# Designing a minibinder against the Paracoccus immunity protein CdiI

The target is CdiI, a ribonuclease toxin immunity protein from Paracoccus. The sequence used here may be just one domain of it.

Target sequence: MRNRIELPDSMYPIQSFFNSLRERDFLDALDSFAQGCGFSIEGASCSFPVNLSEDLGGREDQYGYIEFWTYSGNQEVRVSFPDFMTFLGTAADNEIAYDPKMQSRIEEKMLAISEKVKGMEDRYRKAHGVIT

Starting binder, 75 residues: MSEATAREIKRHARRIAFEVARSSKAKVTEGSEEVTLSNGARYRIFYTVTRLTDDDPPAYHSRARARLLEPAPPQ

Structure prediction before any mutation:
């Protein structure tokens, strides 16, 4: 485990997810997020709209959140797309501080993730702004 | 499907994926497991767990779908 983020107990699934990632897993998680997909490890998961749609049905653009889950206590927390980027940004900044040689690789992935997540938010808002 | 039912099914699917990822070294594991929800309804969960790393514990992706086997008893 590595302390990438510290959060209140009510947000434990988010803290658990980011702090359970080993160095290679963190980079793999960023790659998955950049493809618009969630990621899972060690009884913690981060589900994107595509994952929620596959598991629960419906269209991807019906989901306006990203969901973190932890096996301990069987607990979930849903976060908005902007809040996800804030938590991820904090975790990424702390990873760069720990391992500065990874800065350019992490920053490139963060840009790709930002564009992907913005697309999810835009599609969600469009789907909910068009009522017929 | 109700939100409560969907949440219970998702919780089971996530538990199964975690357990599969820990117990199997296979790159892809497919299978199914029967679960009984708190209201007595029985479902079969079909899952696919893809290991992303050879580490212990592994990183993974998972996917699941649920099929109703037997509805909840009448209230």

The site on the target spans strand residues such as F39, S40, E67, W69 and E76, helical residues such as L52, D55 and L56, and loop residues such as R22, E42 and Y71. It mixes acidic and aromatic side chains. The binder meets it with its first helix, its third strand and the loop leading into that strand.

All structures and binding outcomes here are computed predictions, and none has been measured in the laboratory. Each mutant is made from the incumbent, the best design so far, and compared with it.

## 1. R15Y

R15Y scores below the incumbent. Binder R15, on the first helix, rests against target Y71. A tyrosine could in principle stack on that ring, but the mutant has no reliable predicted placement, so its contacts cannot be read. The change is dropped.

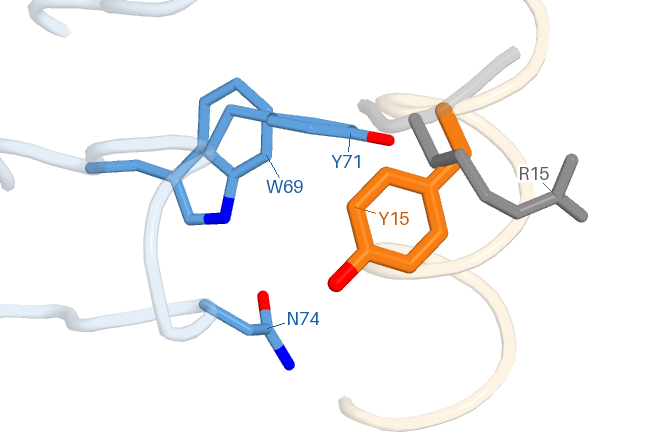
R15Y beside target W69, Y71 and N74, with the old side chain gray, the new one orange and target residues blue. Here and below, any dashes link polar atoms that lie close in one sampled model; the text follows the consensus of the predictions, so the two can differ.

## 2. R15Q

The predicted effect of R15Q is negative, and arginine stays. Glutamine is polar but shorter and uncharged, and the position of this complex is also uncertain. Since neither a ring nor an amide substitutes, arginine's long, charged side chain may suit the face of target Y71.

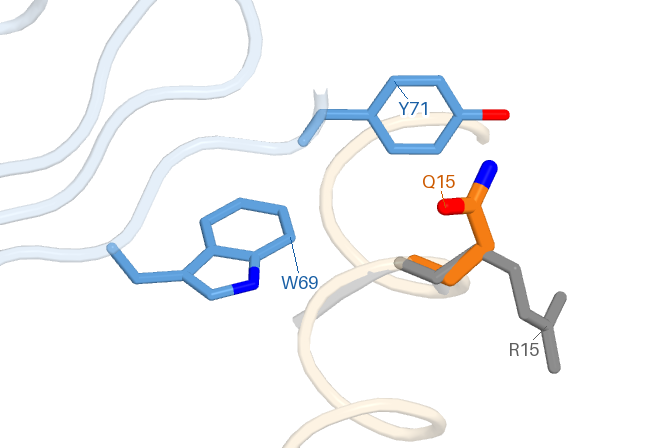
R15Q laid onto the incumbent's pose, with target W69 and Y71.

## 3. A64K

With A64K the modelled interface deteriorates. Binder A64, on the third strand, hydrogen-bonds to target D55 through its backbone. Lysine might seem a natural partner for that acid, yet no dependable binding arrangement emerges. The longer side chain may not fit, and the change is discarded.

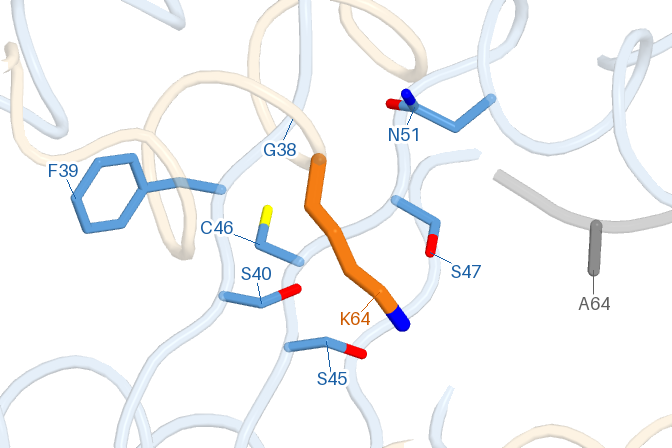
A64K superimposed on the incumbent's pose, near target G38, F39, S40, S47 and N51.

## 4. E3F

E3F is expected to hurt binding and is not kept. Binder E3, near the start of the first helix, forms a salt bridge with target R78. Phenylalanine cannot pair charges, which plausibly explains why the mutant no longer docks convincingly.

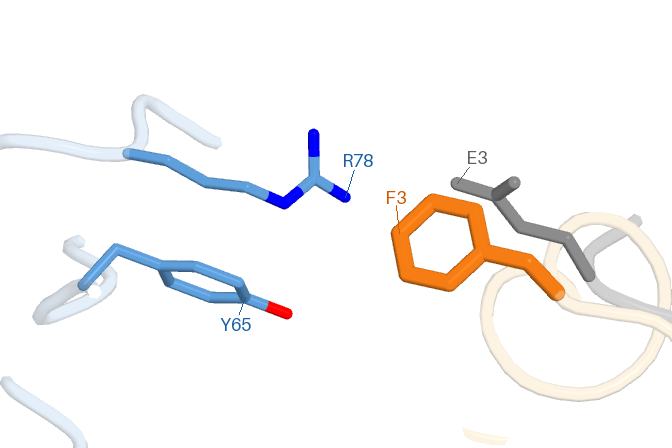
E3F with target Y65 and R78.

## 5. H61A

H61A is inferior by the score. From the third strand, binder H61 hydrogen-bonds to target S32 and the backbone of target G38. Alanine has neither the polar atoms nor the reach for this. The placement becomes doubtful, and histidine is retained.

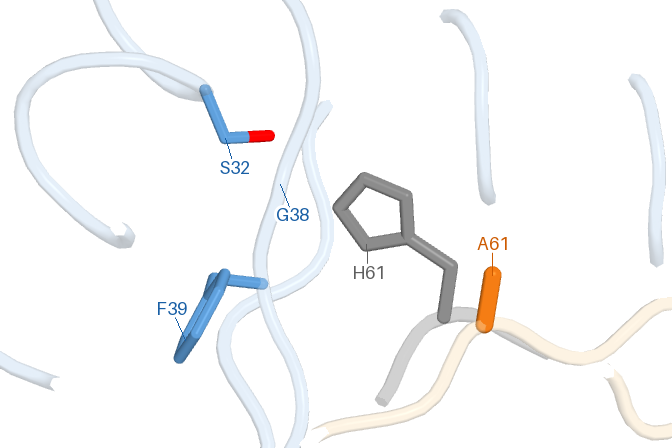
H61A with target S32, G38 and F39.

## 6. E19L

The modelled interface deteriorates with E19L, so it is set aside. Binder E19, on the first helix, only grazes target Y71. Leucine offers that ring a hydrophobic partner, but the predicted complex is unreliable. So faint an original contact does not explain the loss.

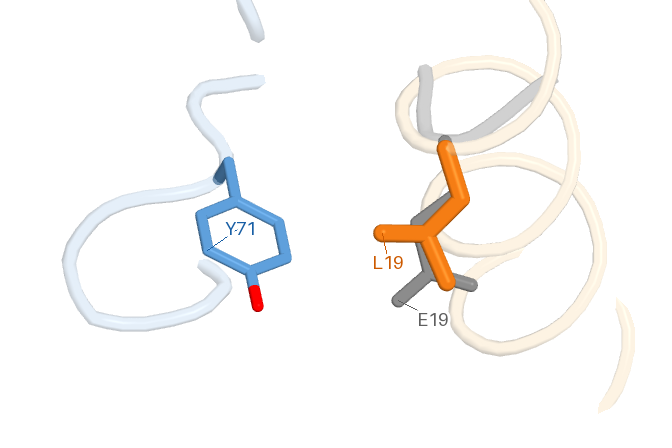
E19L laid onto the incumbent's pose, beside target Y71.

## 7. A64Q

A64Q scores below the incumbent and is dropped. Glutamine keeps the backbone group that bonds to target D55, but like lysine it leaves the docking unsettled. As one is neutral and the other charged, size is a likelier shared cause than charge.

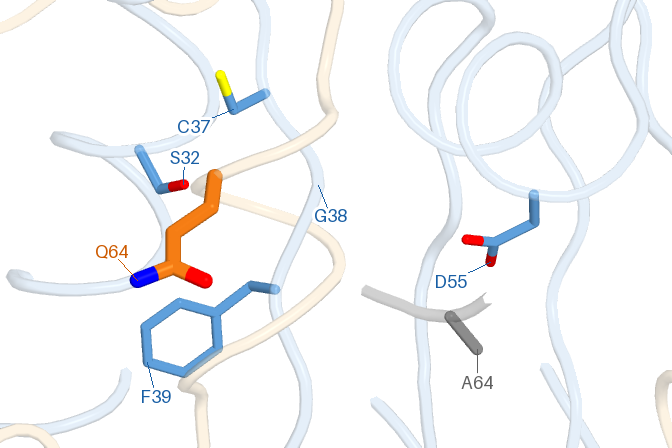
A64Q superimposed on the incumbent's pose, with target S32, C37, G38, F39 and D55.

## 8. P57D

For P57D the predicted effect is negative. Binder P57, in the loop, lies against target E42 and makes a backbone hydrogen bond to target R22. Aspartate loosens the backbone and may put an acid beside an acid. Either could account for the lack of a credible placement, and proline stays.

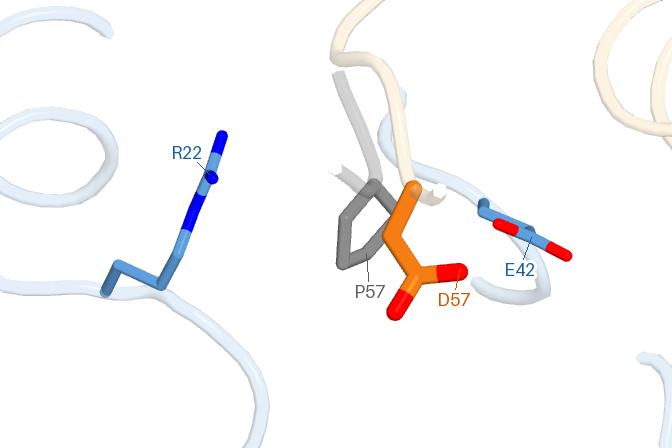
P57D with target R22 and E42.

## 9. E19I

E19I is inferior to the incumbent by the score and is not adopted. The light touch of binder E19 on target Y71 gives way to an uncertain complex. Isoleucine's branching is less comfortable in a helix, but that cannot be the general reason, since helix-friendly leucine also scores lower.

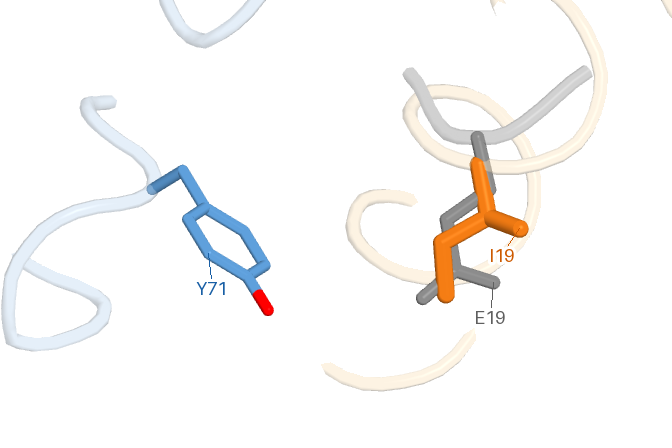
E19I next to target Y71.

## 10. E19V

E19V is expected to hurt, and glutamate remains. The smaller valine also yields no trustworthy arrangement near target Y71. All three replacements trade a charge for a hydrophobic group, so this position may need to stay polar, though the contacts do not show why.

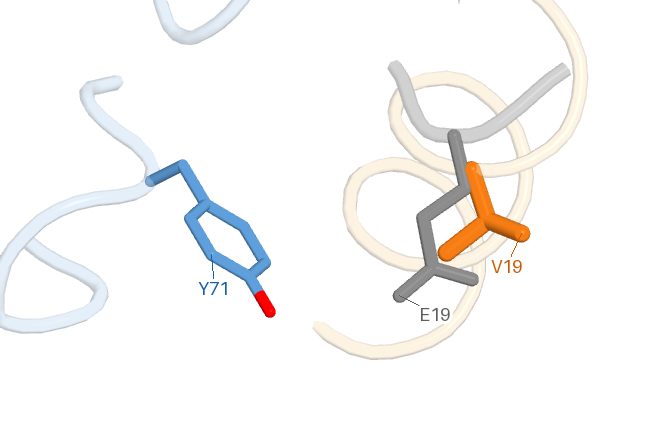
E19V next to target Y71.

## 11. R11K

R11K scores below the incumbent. Binder R11, on the first helix, lies against target N74 and forms a salt bridge with target E76. Lysine keeps the charge, yet the docking becomes unreliable. Arginine's reach and broad guanidinium group probably matter, and the change is discarded.

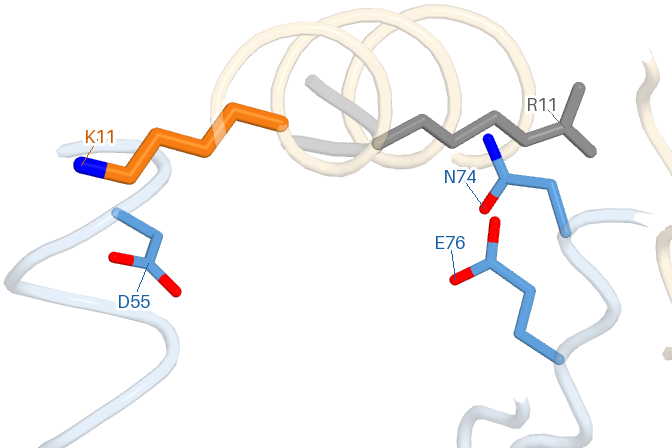
R11K with target D55, N74 and E76.

## 12. D56E

Under D56E the modelled interface deteriorates, so aspartate is kept. Binder D56 hydrogen-bonds to target R22 through its backbone, which glutamate could do equally well. The contacts therefore do not explain why the mutant's position is left in doubt.

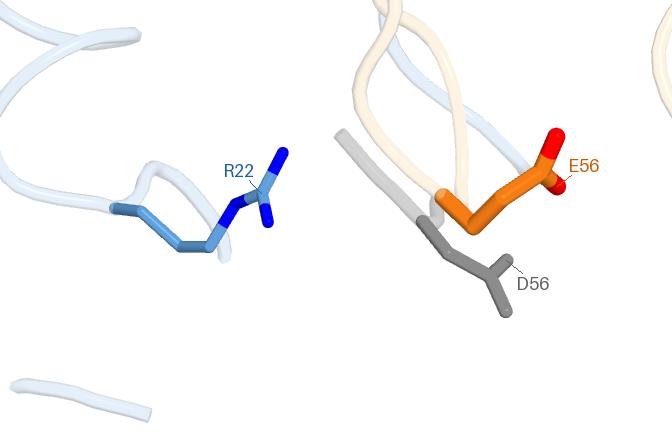
D56E beside target R22.

## 13. H61Q

The predicted effect of H61Q is negative. Unlike alanine, glutamine could hydrogen-bond to target S32 and G38, but it too gives no dependable complex. Histidine stays, and its flat ring may count for as much as its polarity.

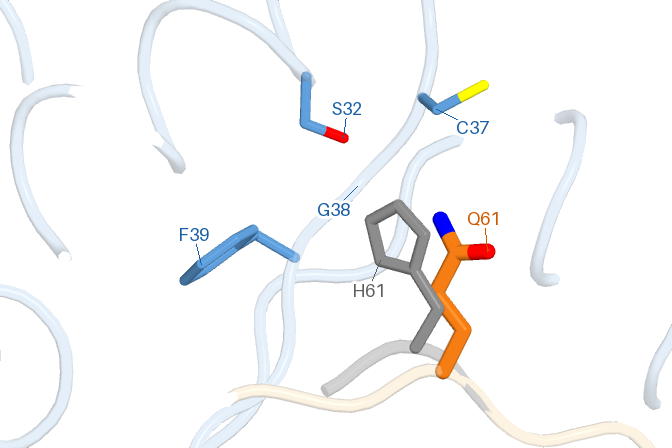
H61Q with target S32, C37, G38 and F39.

## 14. D55P

D55P is superior by the score and becomes the incumbent. Binder D55, in the loop, forms salt bridges with target R22 and R24 but also sits near the like charge of target D25. Proline gives up both the attraction and the repulsion while still resting against R22. Relief from D25, a stiffer loop, or both may outweigh the lost salt bridges.

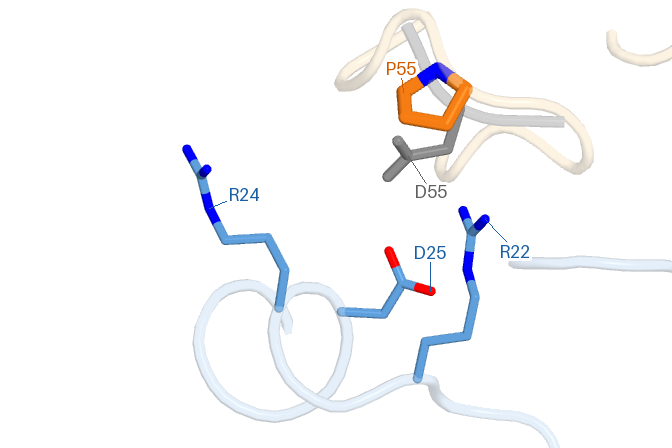
D55P with target R22, R24 and D25.

## 15. K10R

With K10R the modelled interface improves by a large margin, and the change joins D55P in the incumbent. Binder K10, on the first helix, forms a salt bridge with target D55 and touches target L56. Arginine preserves the salt bridge, settles against target L52 and hydrogen-bonds to that residue's backbone.

Elsewhere, binder I9 gains contact with target L56, while binder R15 loses its contact with target Y71. The new arginine also comes near the like charge of target R78. These costs appear tolerable, probably because guanidinium can engage an acid and a backbone carbonyl at once.

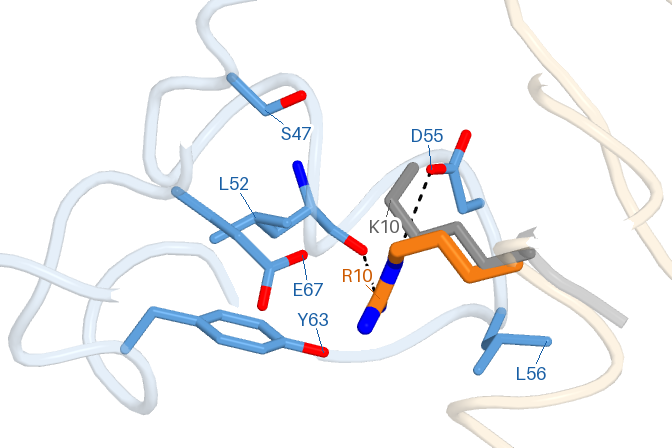
K10R with target S47, L52, D55, L56, Y63 and E67.

## 16. P58V

P58V is expected to help binding and is carried forward with D55P and K10R. Binder P58, in the loop just before the third strand, only brushes target I41 and E42. Valine nestles against E42 and hydrogen-bonds to it, including backbone to backbone. Binder P57 gains packing against target R22 and I41, and binder Y60 against target E42.

Proline lacks a backbone NH, whereas valine has one and favors an extended shape. The gain likely comes from lengthening the strand pairing between the two proteins.

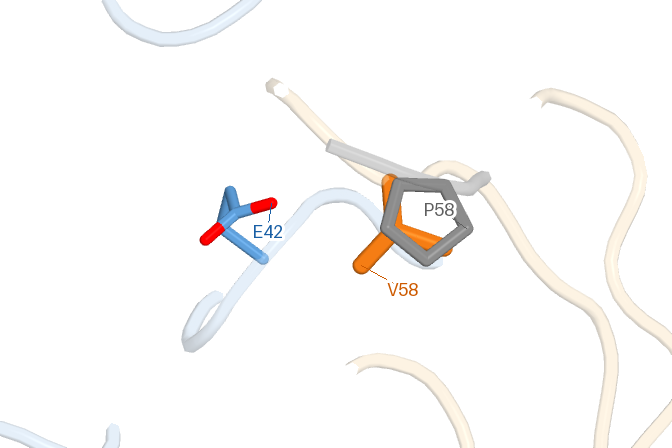
P58V beside target E42.

## 17. S38E

S38E scores about level with the incumbent and is not taken up. Binder position 38 lies in a loop where neither serine nor glutamate makes lasting contact with the target, so the added charge has no evident partner.

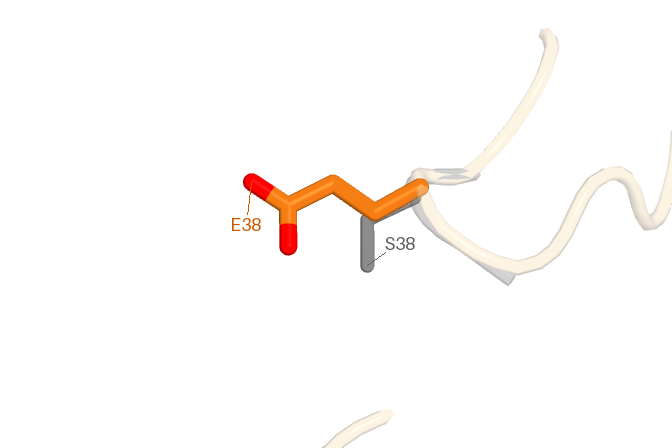
S38E, with no target residue close enough to be drawn.

## The resulting design

The best design carries K10R/D55P/P58V. It scores far above the starting binder, and its interface is predicted with confidence.

Final sequence: MSEATAREIRRHARRIAFEVARSSKAKVTEGSEEVTLSNGARYRIFYTVTRLTDPDPVAYHSRARARLLEPAPPQ

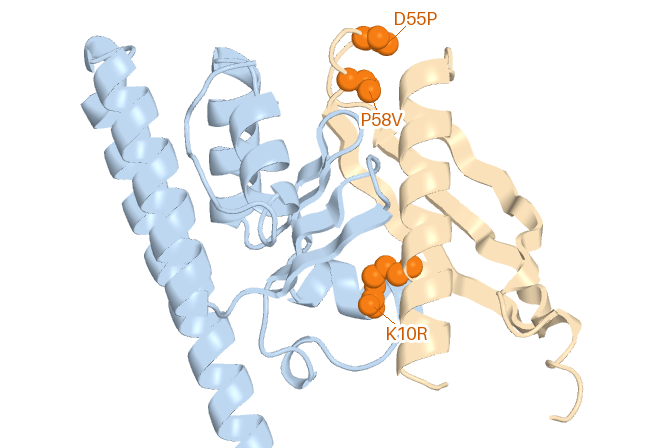
The whole final complex, with the target pale blue, the binder pale orange and the side chains that differ from the start as orange spheres.

## What this target wants from a binder

On the first helix, the predictions favor arginines facing the target's acids. Binder R10 pairs with target D55, R11 with target E76, and R14 with target E67. Each also makes hydrogen-bonding and packing contacts, and lysine scores lower at both 10 and 11. Binder E3 supplies the opposite charge for target R78. Binder F18 and R15 cover target Y71, the R15 contact being present again in the final model, while binder I9 lies against target L56.

Along the target's strand edge, the predictions favor backbone pairing, with binder V58 bonded to target E42 and binder Y60 to target S40. Binder L52, A59 and H61 gather around target F39. Proline suits binder positions 55 and 57, but position 58 appears to need a free backbone NH.

The predictions disfavor hydrophobic residues at binder positions 3 and 19, long side chains at 64, glutamate at 56, aspartate at 57, and the tested replacements of R15 and H61. These warnings are less specific than the gains, because every one of those mutants is made from the starting design and lacks a reliable placement. They may partly reflect an easily disturbed starting interface.